# Nanobody variants against a Thorarchaeota gelsolin-like protein

The target was a gelsolin-like domain-containing protein from a Thorarchaeota archaeon.

Target sequence, possibly a single domain: MARGFELLEDGTHPAVEVKKESLQSTKVFCVVDNSTHSVYLWKGSQSGMRKQLAGALAATEIRLECGERFKVQAIDQGEEPPGFLSLFEVETV

Starting nanobody, numbered sequentially along the chain: QVQLQESGGGLVQAGDSLRLSCTTSGSLSSIDAMGWFRQAPGEEREFGASISRGGSTDYADSVKGRFTISRDNAKNTVYLQMNSLKAEDTAVYYCAAVDQDEARGNELYLYWGQGTQVTVSS

Folding the sequences together gives this model.
């Protein structure tokens, strides 16, 4: 699981734990990866454009809070890069 | 970098129509989403309408049925047709563009225009 934010249509972005199963097609999430200086904006394939624009706004704000070295990287559902997916890997004993 | 130029604002009477234009400096067909936001005095900027590269549209409840967003890729222009204007629609209207640069791993950029004033008198 990873710490992130869910982007809501009202423009708020409450902090949430993001798990692989959280990535539902109607939702938009923002996940910060300090190791790669990335702010990932994950966009569900059935999320509306209003939620996606709210996501772009919030991701830009989060990037500025993290530092100018960070970059916002957009991710469409189904096209997740391995580096993003690795954030949800859990170690099993 | 994308530059956005709004035009078409002005003073109108309640019930009138007005059409706003937003022209892009780059190819509109390559921009992932365009939107219109508005800001009344003393308020935060709020979502009005949006259109994706594929033509999918979305509207705030307060303008749905009265406003129509459209695009003309040949003119690199996005329009906001505003019908049945109300005093509550008085605001500065801003055009926004979201661009995902596939050559840079879908790095996302957000651009704003300078805004155009719409004033609806009763």
């Amino acid at each position: 699981m990873a710490r992130g934010f869910e982007l809501l249509e009202d423009g708020t972005h409450p902090a949430v734990e993001v798990k692989k199963e959280s990535l539902q097609s109607t939702k938009v999430f923002c996940v910060v990866d300090n190791s790669t200086h990335s702010v990932y904006l994950w966009k569900g394939s059935q999320s509306g454009m209003r939620k996606q624009l709210a996501g772009a706004l919030a991701a830009t704000e989060i990037r500025l809070e993290c530092g100018e070295r960070f970059k916002v990287q957009a991710i469409d559902q189904g096209e997740e890069p391995p580096g993003f997916l690795s954030l949800f890997e859990v170690e099993t004993v | 970098q994308v530059q956005l130029q709004e035009s078409g604002g002005g003073l109108v009477q309640a019930g009138d129509s007005l059409r706003l234009s937003c022209t892009t400096s780059g190819s509109l067909s390559s921009i992932d989403a365009m939107g219109w936001f508005r800001q009344a005095p003393g308020e935060e900027r709020e979502f009005g309408a949006s259109i994706s590269r594929g033509g999918s549209t979305d509207y705030a409840d307060s303008v749905k049925g009265r406003f129509t967003i459209s695009r003309d890729n040949a003119k690199n222009t996005v329009y906001l047709q505003m019908n049945s204007l109300k005093a509550e629609d008085t605001a500065v209207y801003y055009c926004a563009a979201v661009d995902q640069d596939e050559a840079r791993g879908n790095e996302l950029y957000l651009y704003w225009g300078q805004g155009t004033q719409v004033t609806v008198s009763s």

All structures and binding effects described here were predicted, and none was measured.

## Round 1: isoleucine in place of Gln100

Gln100, in the nanobody's CDR3 loop, formed a hydrogen bond with target Lys43 and rested against target Ala74. With isoleucine there, predicted affinity rose sharply, and the variant became the parent for further mutations.

Ile100 kept the Ala74 contact and gave up the hydrogen bond. A compact nonpolar group probably suited the alanine better, while a bond to lysine, which must compete with water, may have been worth little.

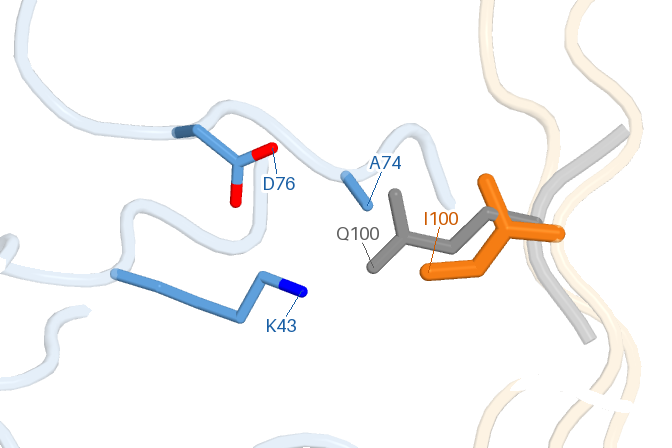
Isoleucine (orange) in place of Gln100 (gray), with target Lys43, Ala74 and Asp76 in blue. In every panel, a dashed line is a polar contact in that particular model; the text counts only contacts that most of the models share.

## Round 2: isoleucine in place of Asn106

Asn106 in CDR3 lay against target Ala74 and hydrogen-bonded to its backbone through both main chain and side chain. Isoleucine was predicted to impair binding severely, and the parent was kept.

The variant could not be placed reliably on the target. Losing the side-chain amide, and adding a branch beside the paired backbones, may have unsettled the loop's hold on this strand.

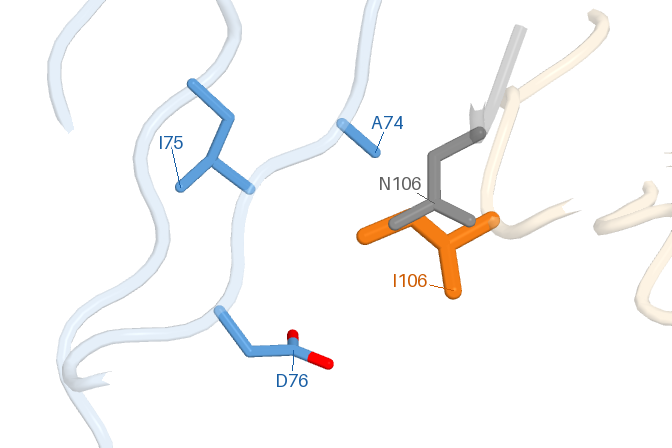
Isoleucine in place of Asn106, with target Ala74, Ile75 and Asp76.

## Round 3: tryptophan in place of Glu107

Glu107 in CDR3 lay alongside target Lys71. The tryptophan variant underperformed the parent in silico by a wide margin and was dropped.

Trp107 still touched Lys71, so contact alone was evidently insufficient. The likely loss was the negative charge that had complemented the lysine.

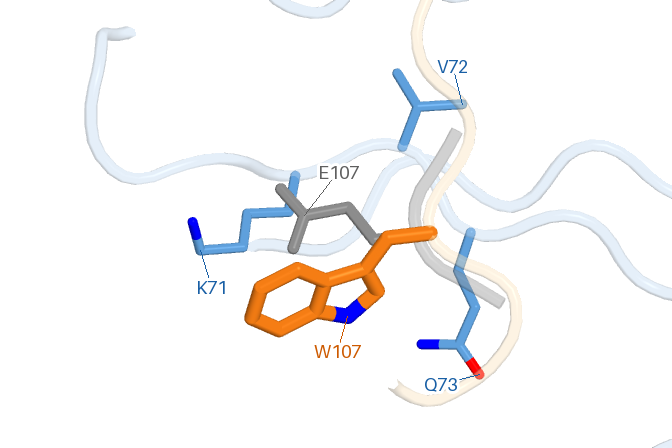
Tryptophan in place of Glu107, with target Lys71, Val72 and Gln73.

## Round 4: tyrosine in place of Ser50

Ser50 in CDR2 only grazed Met49, Arg50 and Leu53 on the target's helical surface. The tyrosine variant was predicted to bind worse and was set aside.

The ring settled against Met49 and Leu53. Nanobody Ser56 also gained contact with Met49, and nanobody Tyr59 made a backbone hydrogen bond to Arg50. These additions did not explain the decline, although accommodating so large a ring may have carried a cost.

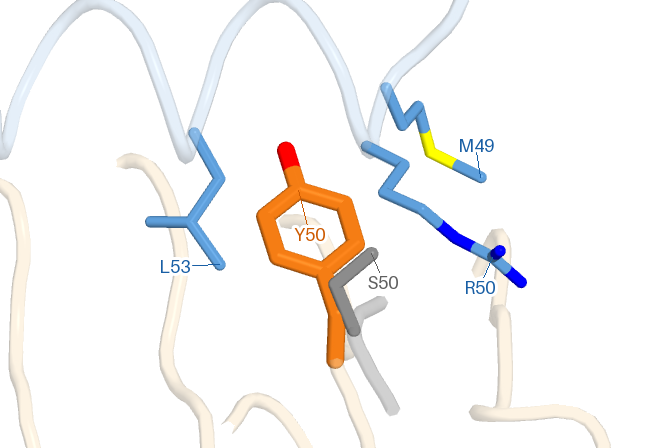
Tyrosine in place of Ser50, with target Met49, Arg50 and Leu53.

## Round 5: tyrosine in place of Ile100

The parent's Ile100 leaned on target Ala74. Predicted affinity fell steeply with tyrosine, so isoleucine stayed.

Tyr100 touched Ala74 and restored a hydrogen bond to target Lys43, while nanobody Ser50 and Val98 engaged target Met49 and Leu53, respectively. Glutamine and tyrosine had both bonded to the lysine, and both fared far worse than isoleucine. Compact nonpolar shape thus appeared to matter more than that bond.

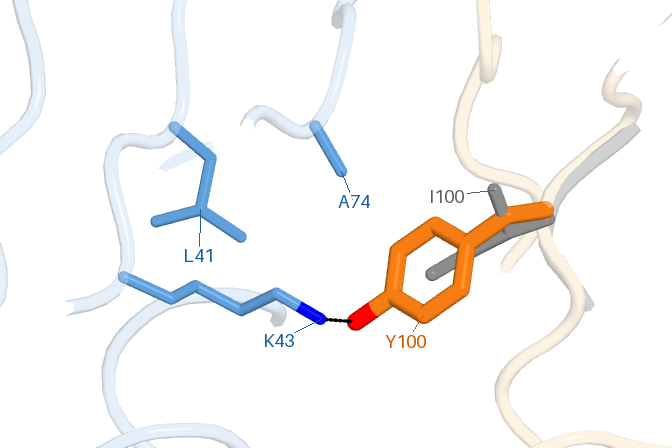
Tyrosine in place of Ile100, with target Leu41, Lys43 and Ala74.

## Round 6: lysine in place of Asp58

Asp58 in CDR2 sat against target Arg50 and accepted a hydrogen bond from its backbone. Lysine was predicted to diminish binding greatly and was not retained.

No dependable binding arrangement emerged. Lysine could not accept that hydrogen bond, and its positive charge was probably repelled by the arginine.

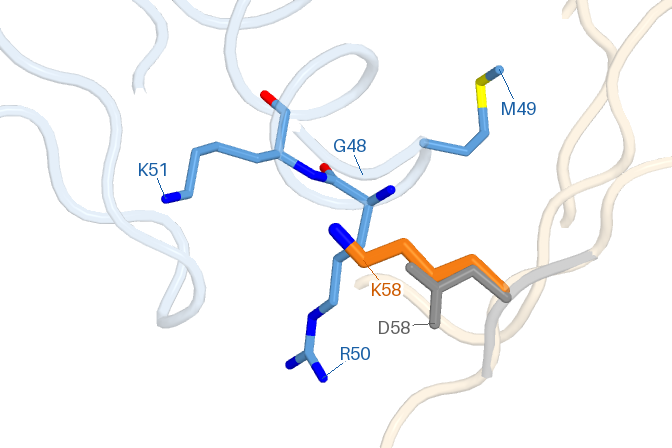
Lysine in place of Asp58, overlaid on the parent's pose, with target Gly48, Met49, Arg50 and Lys51.

## Round 7: isoleucine in place of Val98

Val98 in CDR3 made only glancing contact with target Leu53 and Ala56. Isoleucine was predicted to impair binding, and valine remained.

Ile98 pressed more fully against both residues, so lost contact was not the explanation. The extra carbon may have crowded a position with little room beside the helix.

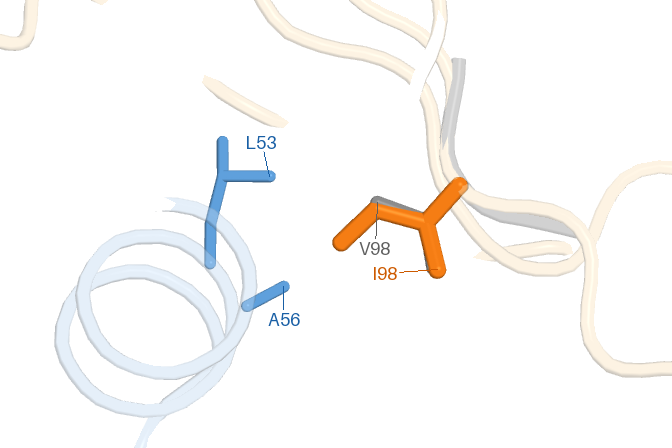
Isoleucine in place of Val98, with target Leu53 and Ala56.

## Round 8: asparagine in place of Gly105

Gly105 in CDR3 just brushed target Gln73. Asparagine left predicted affinity essentially unchanged, and the parent stood.

Asn105 formed a hydrogen bond with Gln73. The amides probably traded bonds to water for a bond to each other, with little net benefit.

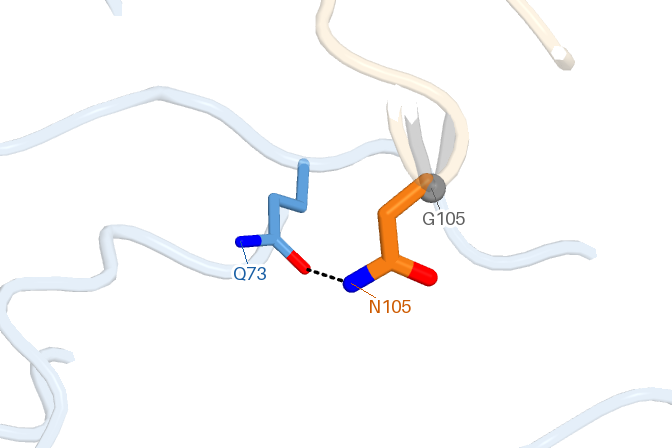
Asparagine in place of Gly105, with target Gln73.

## Round 9: valine in place of Met34

Met34 in CDR1 had no consistent contact with the target. Valine was predicted to improve binding and joined Ile100 in the new parent.

Val34 made no lasting contact either, leaving the gain unexplained by the interface. This position usually points into a nanobody's core, so valine may have acted by adjusting how CDR1 was supported.

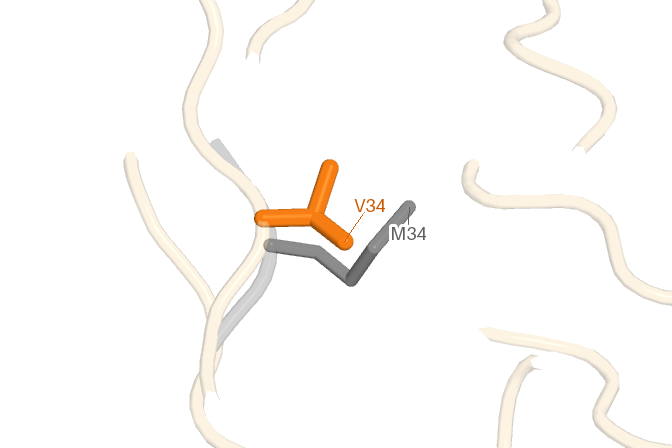
Valine in place of Met34, with no target residue near enough to be shown.

## Round 10: isoleucine in place of Ala33

Ala33 in CDR1 touched target Met49. The isoleucine variant outperformed the parent in silico and replaced it, carrying Val34 and Ile100 along.

Ile33 met the same methionine with a larger nonpolar side chain. Meanwhile, nanobody Asp58 exchanged its hydrogen bond to the backbone of target Arg50 for a salt bridge with that residue. Either change could have contributed.

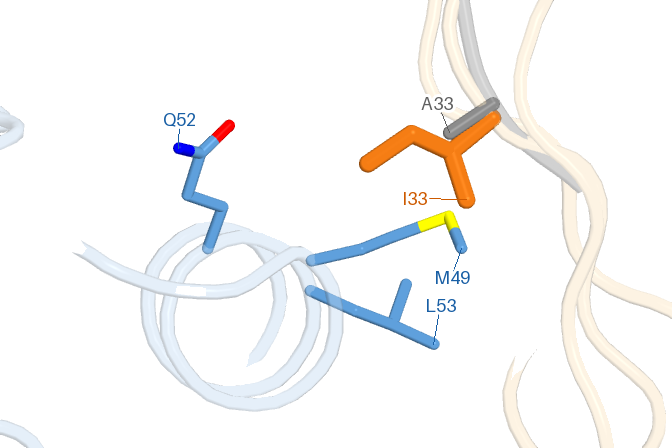
Isoleucine in place of Ala33, with target Met49, Gln52 and Leu53.

## Round 11: tyrosine in place of Asp58

Asp58 now lay against target Arg50 and held it in a salt bridge. The tyrosine variant was predicted to bind far worse and was discarded.

Tyr58 maintained contact with the arginine, but the salt bridge was gone. Together with the lysine result, this suggested that the position needed a negative charge.

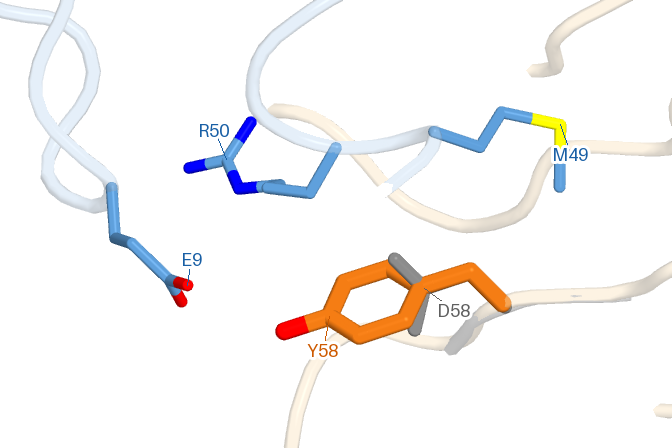
Tyrosine in place of Asp58, with target Glu9, Met49 and Arg50.

## Round 12: valine in place of Ile33

Ile33 rested on target Met49. Shortening it to valine made no clear difference to predicted binding, and isoleucine was retained.

Val33 lost the methionine contact and only skimmed target Leu53, while nanobody Asn106 gained a hydrogen bond to the backbone of target Ala74. These changes may have offset each other, or touching Met49 from this position may have been dispensable.

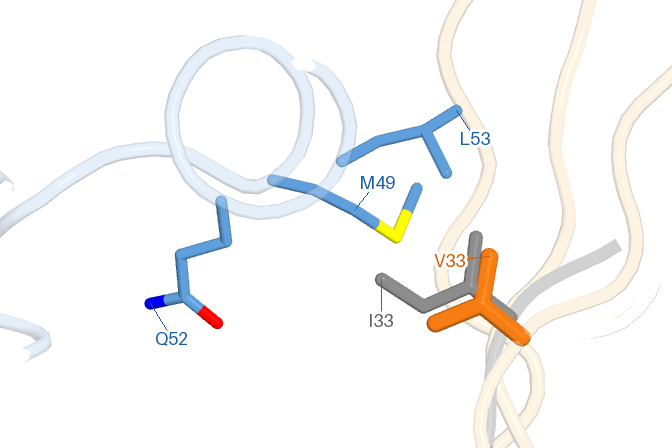
Valine in place of Ile33, with target Met49, Gln52 and Leu53.

## Round 13: isoleucine in place of Leu108

Leu108 in CDR3 nestled between Ala56 on the target's helix and Val72 on its strand, and its backbone hydrogen-bonded to that of Val72. Predicted affinity fell sharply with isoleucine, so leucine was kept.

Ile108 preserved both interactions with Val72 and reached target Leu41 and Ala74, but lost Ala56. Moving the branch closer to the backbone apparently cost the side chain its fit between helix and strand.

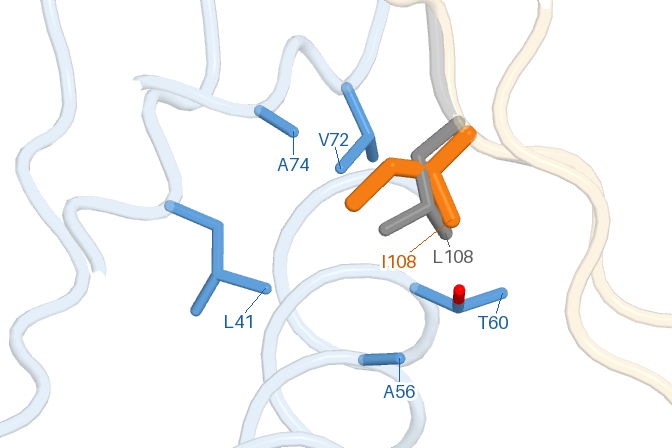
Isoleucine in place of Leu108, with target Leu41, Ala56, Thr60, Val72 and Ala74.

## Round 14: leucine in place of Ser52

Ser52 in CDR2 made faint contact with target Met49. The leucine variant roughly matched the parent in silico and was not adopted.

Leu52 lay more fully against Met49, and nanobody Asp58 also reached it, but nanobody Ile33 lost touch with it. Contact around the flexible methionine seemed to have been merely redistributed.

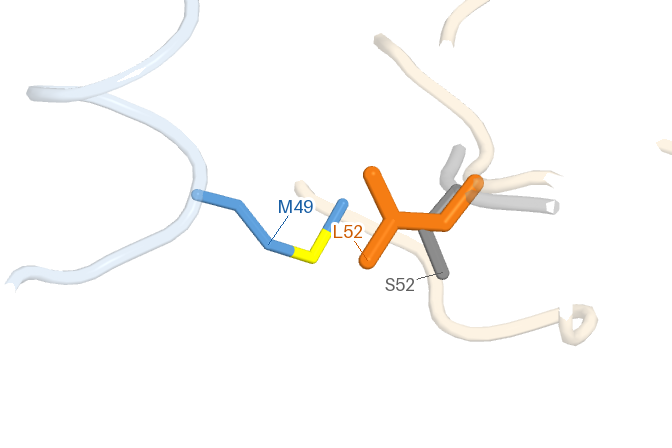
Leucine in place of Ser52, with target Met49.

## Round 15: tyrosine in place of Leu108

The parent's Leu108 spanned target Ala56 and Val72 while pairing with the Val72 backbone. Tyrosine was predicted to diminish binding drastically, and the parent was unchanged.

The modelled complex was too uncertain for contacts to be assigned. A rigid ring with a polar tip was probably a poor match for a site where even leucine's isomer had fared badly.

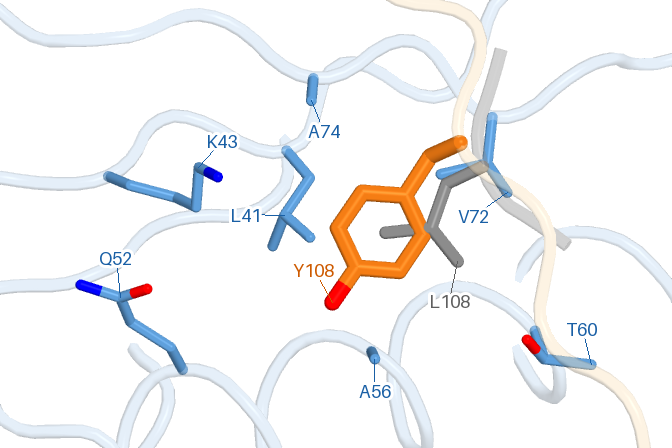
Tyrosine in place of Leu108, with target residues including Leu41, Ala56, Val72 and Ala74.

## Round 16: proline in place of Glu102

Glu102 in CDR3 did not engage the target in any sustained way. Predicted affinity held about level with proline, which was not carried forward.

Pro102 likewise found no regular partner. This part of the loop appeared to tolerate both the loss of charge and a stiffer backbone.

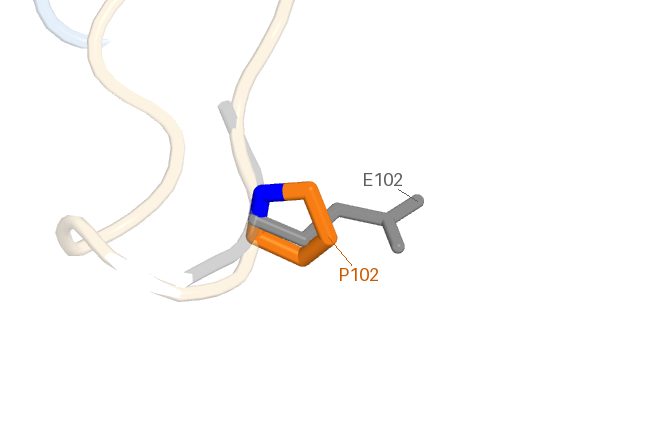
Proline in place of Glu102, with no target residue close enough to appear.

## Round 17: valine in place of Leu110

Leu110 in CDR3 contacted target Leu57 and Thr60. The valine variant was predicted to bind about as well, and leucine stayed.

Val110 kept Leu57 and exchanged Thr60 for target Ala56. Either aliphatic side chain seemed able to cover this stretch of helix.

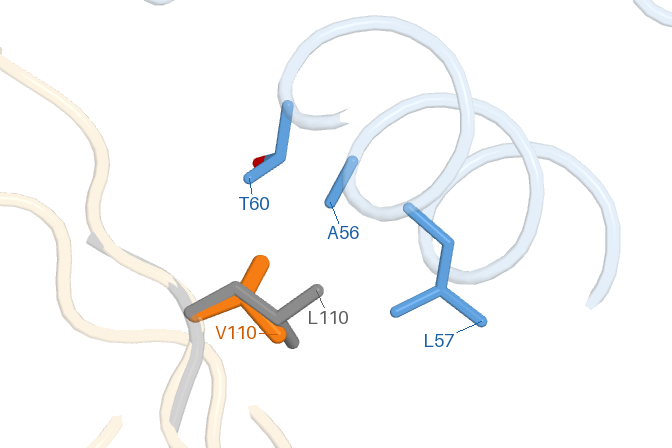
Valine in place of Leu110, with target Ala56, Leu57 and Thr60.

## Round 18: isoleucine in place of Ser56

Ser56 in CDR2 scarcely reached target Met49. Isoleucine had no appreciable effect on predicted binding and was left out.

Its contact with Met49 was equally marginal, suggesting that the added nonpolar surface found little to bury itself against.

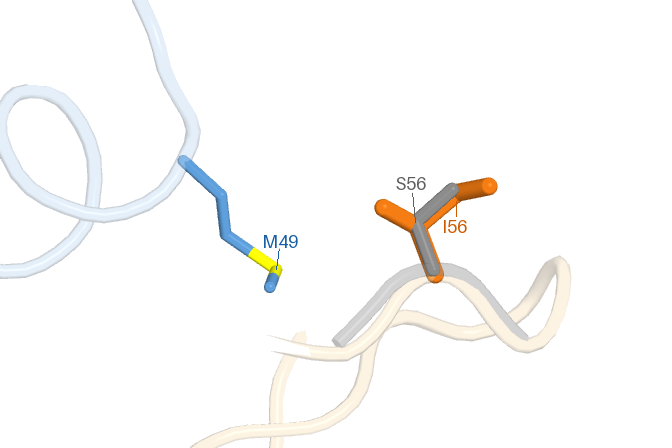
Isoleucine in place of Ser56, with target Met49.

## The resulting design

The best design was the parent established in round 10, with isoleucine in place of Ala33, valine in place of Met34 and isoleucine in place of Gln100. It was predicted to bind far better than the starting nanobody, and its interface was modelled with confidence.

Final sequence: QVQLQESGGGLVQAGDSLRLSCTTSGSLSSIDIVGWFRQAPGEEREFGASISRGGSTDYADSVKGRFTISRDNAKNTVYLQMNSLKAEDTAVYYCAAVDIDEARGNELYLYWGQGTQVTVSS

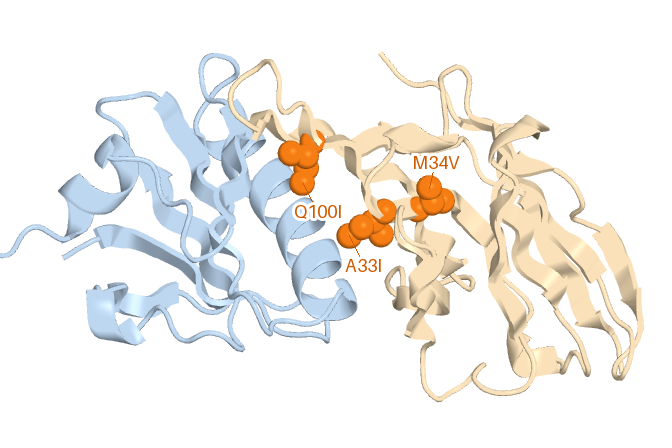
The whole final complex, with the target in pale blue, the nanobody in pale orange, and its Ile33, Val34 and Ile100 side chains as orange spheres.

## What the target wants from a binder

Along the target's strand, the predictions favored a CDR3 that paired backbone to backbone, through nanobody Asn106 with target Ala74 and nanobody Leu108 with target Val72. Asparagine was strongly preferred to isoleucine at 106. At 108, leucine also reached target Ala56, and neither isoleucine nor tyrosine could stand in for it. Position 100 did best with a compact aliphatic side chain against Ala74.

The predictions also favored acidic partners for the target's Arg50 and Lys71, supplied in the final model by salt bridges from nanobody Asp58 and Glu107. Every replacement tried at these positions was costly.

On the helix, the modelled interface was largely nonpolar. The nanobody's framework residues Phe37, Phe47 and Trp112 together covered target Leu53 and Leu57, although they were never varied. Isoleucine or valine served at nanobody position 33, and leucine or valine at 110. The smaller residues tested, serine at 50 and valine at 98, were preferred, as was valine at 34 away from the contact surface.

The predictions argued against removing the paired negative charges, reshaping the residues that held the strand, or adding bulk at nanobody positions 50 and 98. Mutations at 52, 56, 102 and 105 offered no clear benefit, and an added contact or hydrogen bond was not in itself a sign of higher predicted affinity.